Student: The target is a cyclic nucleotide-binding domain-containing protein from Pontibacter, possibly just one domain of it. Its sequence is: MSVRDFIKRGMIEGESETLDRGSCIFRQGEEVSFFYLVTQGRVALTDYTTGKDEQAVAPPDYLLGITDLLHDTYSFTAYTLEHTELIRIKREAIKKALHENPMLRLYLLKMMSWEASLTNTAFE

The starting design, an 81-residue minibinder, is: HITFKEAYNLVERLVLEAIASGKTSQESVEVVLRKWLEITGQTAPEEAIKDTGKKLGKLLEKNIKKLIKMLAKMMVVAINN

The predicted pose of the binder on its target:
């Protein structure tokens, strides 16, 4: 069961947002208050602390910011590569849903494994 | 209530003991997934556990520390709140 499924069932509240190409969703070092479900479009994640400015394009239906679930600040800057549709979800709503729903925990572990594979050091 | 350090140590122990006993990478992840379900009194379909174990087993083979950290984060969320 995915995050989108939980939203459709009313188990997670989210707010739809639309952003033009080149918009910043969140910046590395900002307080983690929300996660963002990419429902359409393309978003790049960049880690500027490596000095290489490495980028990765989030997969469809990716939950941006999820690897920072237990962090105070975002580890990446997220910005749009084109016209993008998002669902904005409060961090605490995701934490509550994960606590209550083992199927969501299994789903998000698989999603997080993608981001973990991008670099062996940036996600420590 | 469990800290990230406590969760990390528990997950690390479970994974290393499973490997030492001859379990595959997939089976070793499944040990952790079943343990957190046991601790929380929850259940999940066998197919979902095996599917998650297969995907994360590949990460265990590539970077055991990162795999343990991810599982520990999820264990904290599962137990606390």
């Amino acid at each position: 069961m995915s995050v989108r499924d939980f939203i459709k069932r009313g188990m997670i509240e989210g707010e739809s947002e639309t952003l033009d190409r080149g918009s910043c969703i969140f910046r590395q070092g900002e307080e983690v208050s929300f996660f963002y479900l990419v429902t359409q479009g393309r978003v790049a994640l960049t880690d500027y602390t490596t000095g290489k400015d490495e980028q990765a394009v989030a997969p469809p239906d990716y939950l941006l910011g999820i690897t920072d679930l237990l962090h105070d600040t975002y580890s990446f800057t997220a910005y749009t590569l084109e016209h993008t549709e998002l669902i904005r979800i409060k961090r605490e709503a995701i934490k509550k849903a994960l606590h209550e729903n083992p199927m969501l925990r299994l789903y998000l572990l698989k999603m997080m494994s993608w981001e973990a594979s991008l670099t062996n050091t940036a996600f420590e | 209530h469990i800290t990230f350090k406590e969760a990390y140590n528990l997950v690390e122990r479970l994974v290393l003991e499973a490997i030492a006993s001859g379990k595959t990478s997939q089976e070793s992840v499944e040990v952790v997934l079943r343990k957190w379900l046991e601790i929380t009194g929850q259940t999940a379909p066998e197919e979902a556990i095996k599917d998650t174990g297969k995907k994360l087993g590949k990460l265990l083979e590539k970077n055991i520390k990162k795999l343990i950290k991810m599982l520990a984060k999820m264990m904290v969320v599962a137990i606390n709140n």

Where is the site?

Tutor: Mainly on the target's helical stretch from K95 to S117, plus nearby loops. Every structure and binding outcome here is computed, not measured. Each step alters the best design so far, called the reference.

Student: The first step changes L to F at binder position 37 and I to E at 49. L37 rests on target P102, and I49 grazes L106. I claim this improves binding. Do you agree?

Tutor: I disagree; predicted binding is far worse, with no reliable pose. A bulky ring or a charge near hydrophobic surface could be responsible, but the two aren't separated.

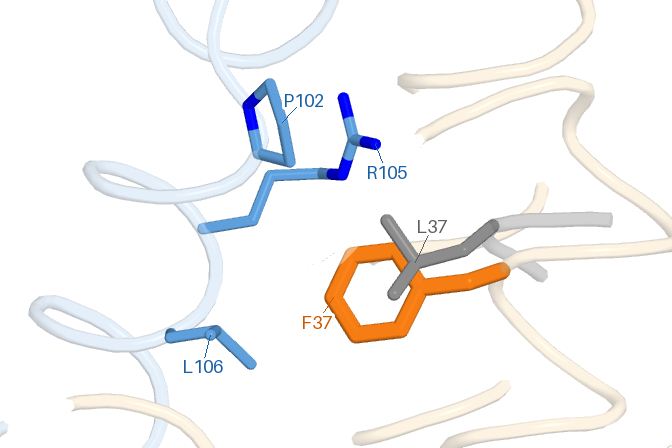
L to F at 37, overlaid on the earlier pose near P102, R105 and L106, with the old side chain gray, the new orange and target residues blue. The close-ups each come from a single predicted structure, whose polar contacts are dashed; a bond that most other predictions lack is treated as absent in the text.

Student: Take Q to D at 42. This binder loop residue touches target P102 and hydrogen-bonds to R105. Is binding more or less avid?

Tutor: About equally avid, by prediction. D42 keeps P102 and forms a salt bridge with R105, while binder L37 loses P102. One polar link probably just replaces another, so Q42 stays.

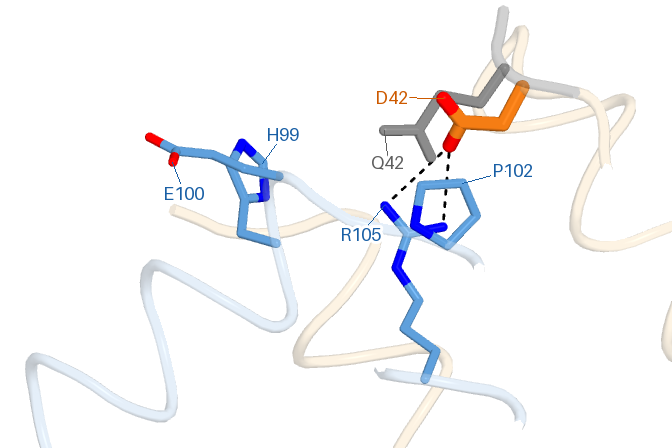
Q to D at 42, with target H99, E100, P102 and R105.

Student: Next come D to A at 51 and L to I at 59, in the binder's third helix. D51 pairs with target K110, and L59 lies against S113. How does this compare?

Tutor: It is predicted to bind far worse, with no dependable placement. Alanine cannot form the salt bridge, and isoleucine branches nearer the backbone; either might matter.

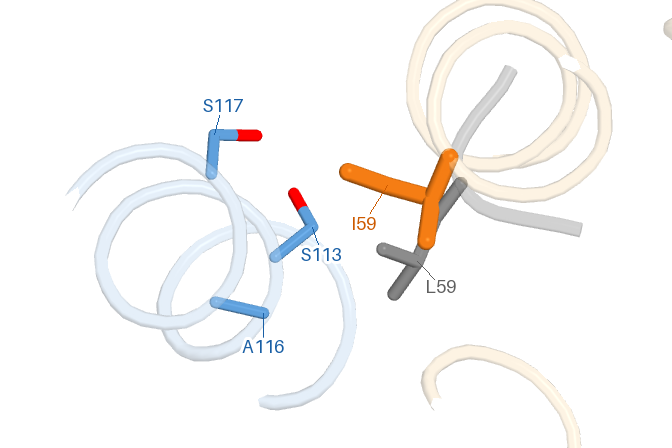
L to I at 59, with target S113, A116 and S117.

Student: How does A to P at 48 rank? Binder A48 sits against target M103.

Tutor: Far below the reference in predicted binding, and without a trustworthy pose. Proline lacks the backbone hydrogen that helices use for bonding, so it may distort the third helix.

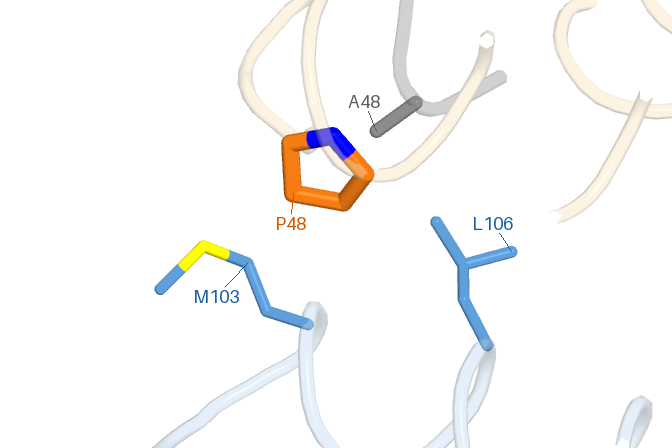
A to P at 48, with target M103 and L106.

Student: Consider W to Y at 36 with N to S at 80. Binder W36 covers target R105, L106 and L109, and N80 has a backbone hydrogen bond with H99. Is the hold firmer?

Tutor: No, the modelled hold is about as firm, and neither is kept. Y36 only brushes L109, while S80 preserves the bond. The contacts don't explain why losing so much packing costs so little.

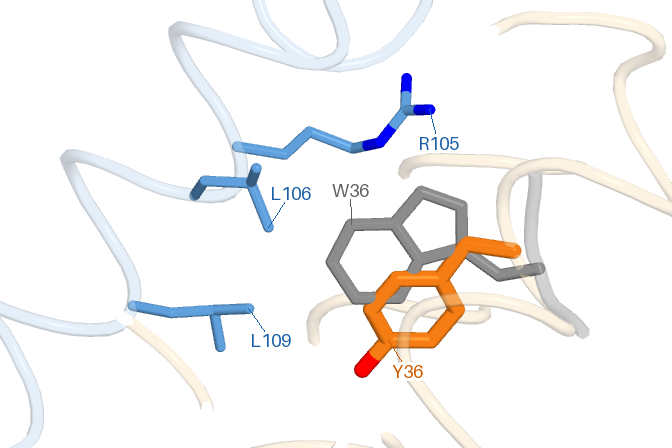
W to Y at 36, with target R105, L106 and L109.

Student: After D to Y at 51, replacing the binder's salt bridge partner for target K110, how well does it bind?

Tutor: Probably far less well; the prediction finds no convincing pose. A large neutral ring may be a poor substitute for an acid facing lysine.

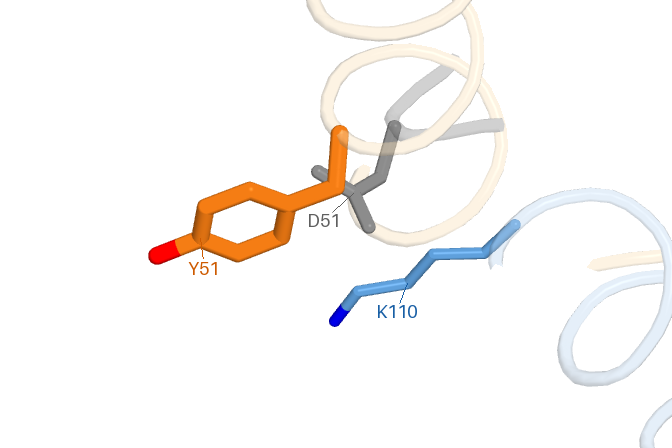
D to Y at 51, with target K110.

Student: Now I to R at 49 and A to L at 78. Binder I49 skims target L106; A78 touches R105 and has a backbone hydrogen bond with H99. My claim is better binding. Agreed?

Tutor: No, predicted binding is far worse. R49 still skims L106. L78 meets L98 and R105 but loses the H99 bond, and binder M74 and V77 lose R105 and L98 respectively. Leucine may crowd the fourth helix's end, though arginine could share the blame.

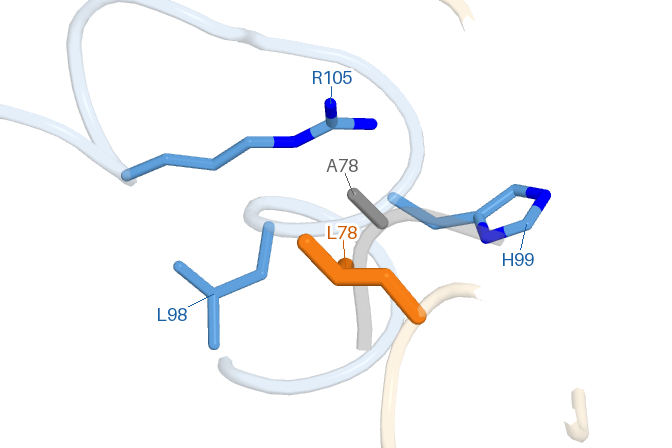
A to L at 78, with target L98, H99 and R105.

Student: What about T to Q at 52 with M to F at 74? Binder T52 contacts target L106 and K110; M74 nestles among L98, R105, L108 and L109. More avid or less?

Tutor: Far less avid, the prediction says, with no settled pose. A rigid ring may not fit where flexible methionine does, but the longer glutamine could also be the cause.

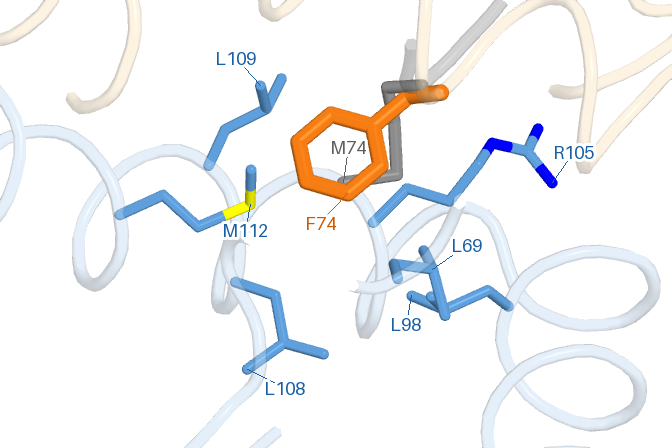
M to F at 74, overlaid on the earlier pose among target L98, R105, L108 and L109.

Student: How does D to E at 51 compare, again at the binder residue paired with target K110?

Tutor: Predicted binding is far worse, with no reliable pose. Glutamate keeps the charge and adds just one carbon, so charge alone seems insufficient in this design. The cause is unclear.

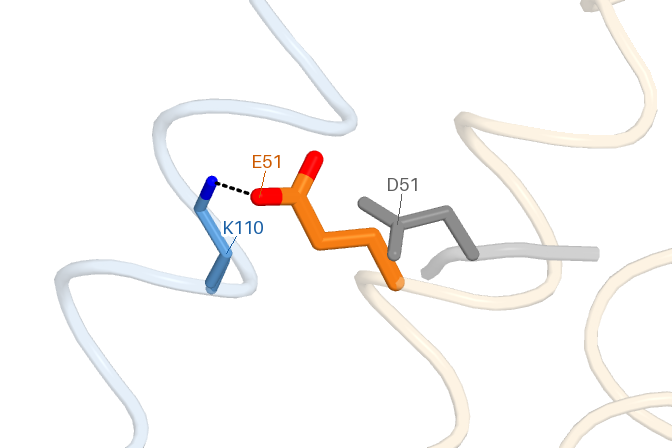
D to E at 51, with target K110.

Student: Where does A to K at 78 rank? That binder alanine bonds to target H99 through the backbone and touches R105.

Tutor: Far below the reference in the model, which cannot place it confidently. Lysine brings positive charge near R105, and together with the leucine result this suggests there is little room here.

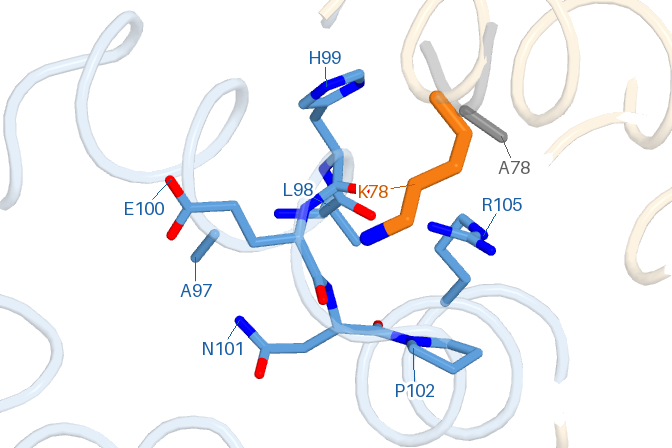
A to K at 78, overlaid on the earlier pose near target L98, H99, P102 and R105.

Student: Does T to S at 40 give a firmer hold? Binder T40 only just reaches target R105.

Tutor: No, it is predicted to be about as firm. Serine makes the same slight contact, so the missing methyl probably contributes little. The starting design remains the reference.

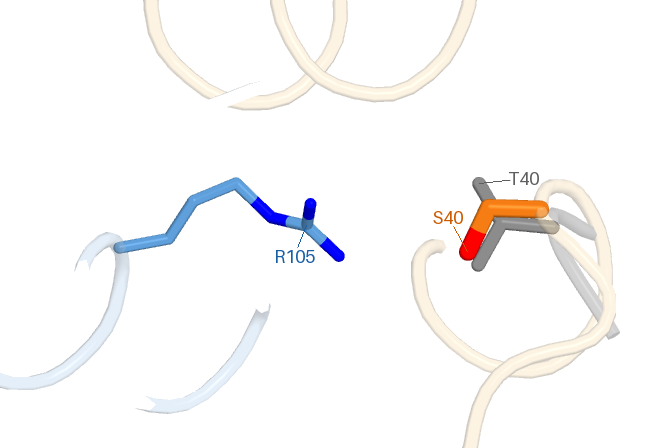
T to S at 40, with target R105.

Student: Binder K73, in the fourth helix, hydrogen-bonds to the backbone of target T67 and leans on L70. After K to I at 73, how well does it bind?

Tutor: Probably better, by the prediction, and this becomes the reference. I73 gives up the hydrogen bond but contacts both L69 and L70, while binder V77 gains packing against H99. These leucines likely suit a hydrophobic neighbor more than a charged one.

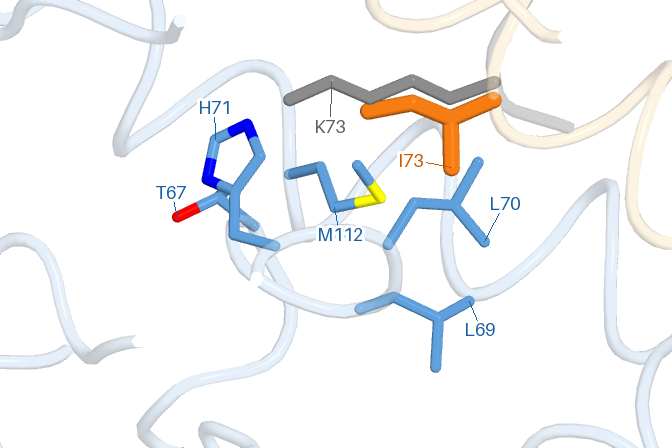
K to I at 73, with target T67, L69, L70, H71 and M112.

Student: I claim that L to I at 56 improves binding. Binder L56 lies against target L109 and K110. Agree or disagree?

Tutor: Disagree; predicted binding is about equal, so L56 stays. Isoleucine keeps both contacts, suggesting either shape fits. Binder K55 also ends up close to the like-charged K110.

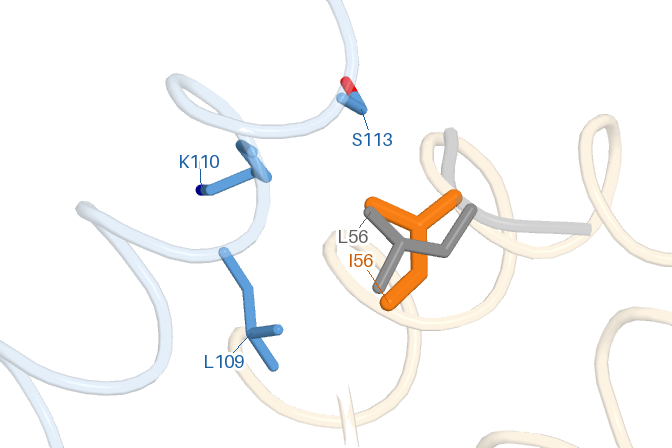
L to I at 56, with target L109, K110 and S113.

Student: Is binding more or less avid with M to I at 70? Binder M70 touches target L109, M112 and S113.

Tutor: About equally avid in the model, so M70 stays. Isoleucine retains all three partners. Elsewhere the binder gains contacts with S117 and M112 but loses some with L106 and P102, which may even out.

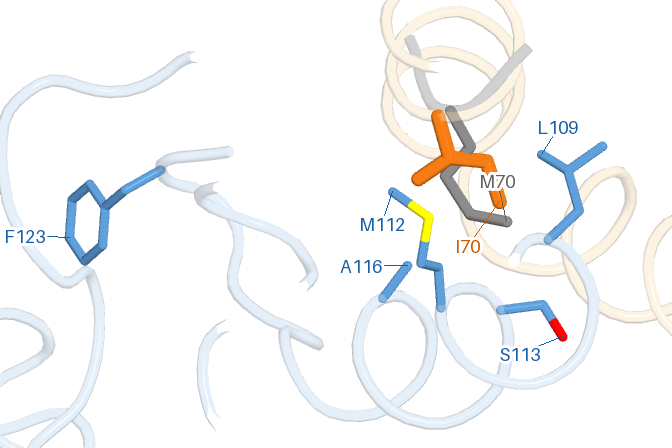
M to I at 70, with target L109, M112, S113, A116 and F123.

Student: Take D to E at 51 together with N to V at 80. Binder D51 pairs with target K110, and N80 has its backbone bond with H99. How does this compare?

Tutor: It is predicted to bind comparably, and neither is kept. E51 maintains the salt bridge; V80 barely reaches H99, though binder N81 now touches it. So glutamate's earlier penalty depends on context. I73 or V80 may compensate, but the contacts don't settle that.

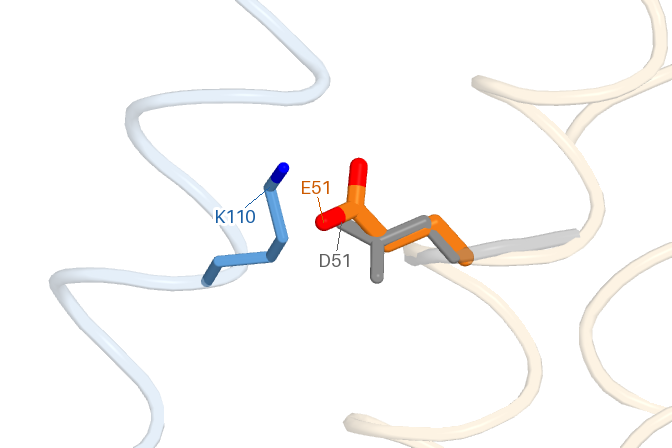
D to E at 51, with target K110.

Student: How does Q to D at 42 with K to V at 55 rank? Binder Q42 touches target P102 and hydrogen-bonds to R105, and K55 lies against K110.

Tutor: Above the reference in predicted binding, so both carry forward. D42 forms a salt bridge with R105 and V55 still contacts K110, although binder L33, W36 and L37 lose some packing. Valine plausibly removes repulsion between two lysines. Aspartate alone made little difference earlier, but that design lacked I73 and valine is never tested alone, so neither gets sole credit.

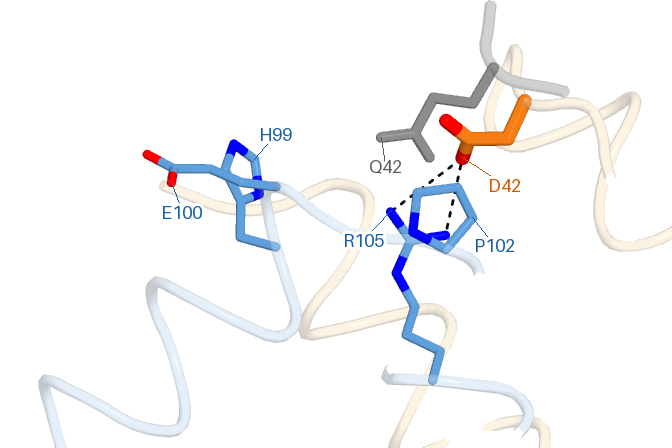
Q to D at 42, with target H99, E100, P102 and R105.

Student: Does L to M at 37 make the hold firmer? Binder L37 now only grazes target P102.

Tutor: No, the predicted hold is weaker, so L37 stays. M37 has no consistent target contact, and binder W36 loses L106. Leucine may help position its neighbor.

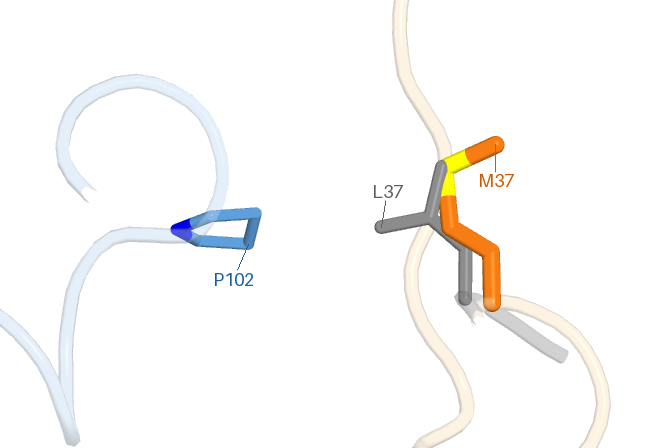
L to M at 37, with target P102.

Student: Which design is best overall?

Tutor: The one with K to I at 73, Q to D at 42 and K to V at 55. It has a confident modelled interface and is predicted to bind far better than the start. Its sequence is: HITFKEAYNLVERLVLEAIASGKTSQESVEVVLRKWLEITGDTAPEEAIKDTGKVLGKLLEKNIKKLIKMLAIMMVVAINN

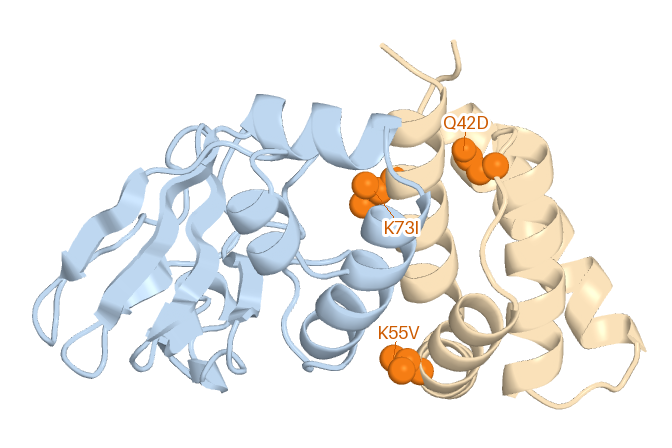
The final complex, with the target pale blue, the binder pale orange and side chains that differ from the start as orange spheres.

Student: So what does this target want from a binder?

Tutor: The predictions favor a hydrophobic core of contacts, with binder W36, L56, M70, L71 and M74 around target L109, and I73, V76 and V77 at the L69 and L70 loop. Isoleucine is tolerated at 56 and 70. Around that core, they favor acids at binder 42 and 51 facing target R105 and K110, with uncharged valine at 55. Aspartate is the safer acid at 51. Binder 77, 78 and 80 form backbone bonds with target H99, while K66 and K69 reach the backbone of A116, L118 and F123.

They also favor keeping alanine at binder 48 and 78, and leucine at 37. Avoid proline at 48, tyrosine at 51, long side chains at 78 and, more tentatively, lysine facing the target's K110.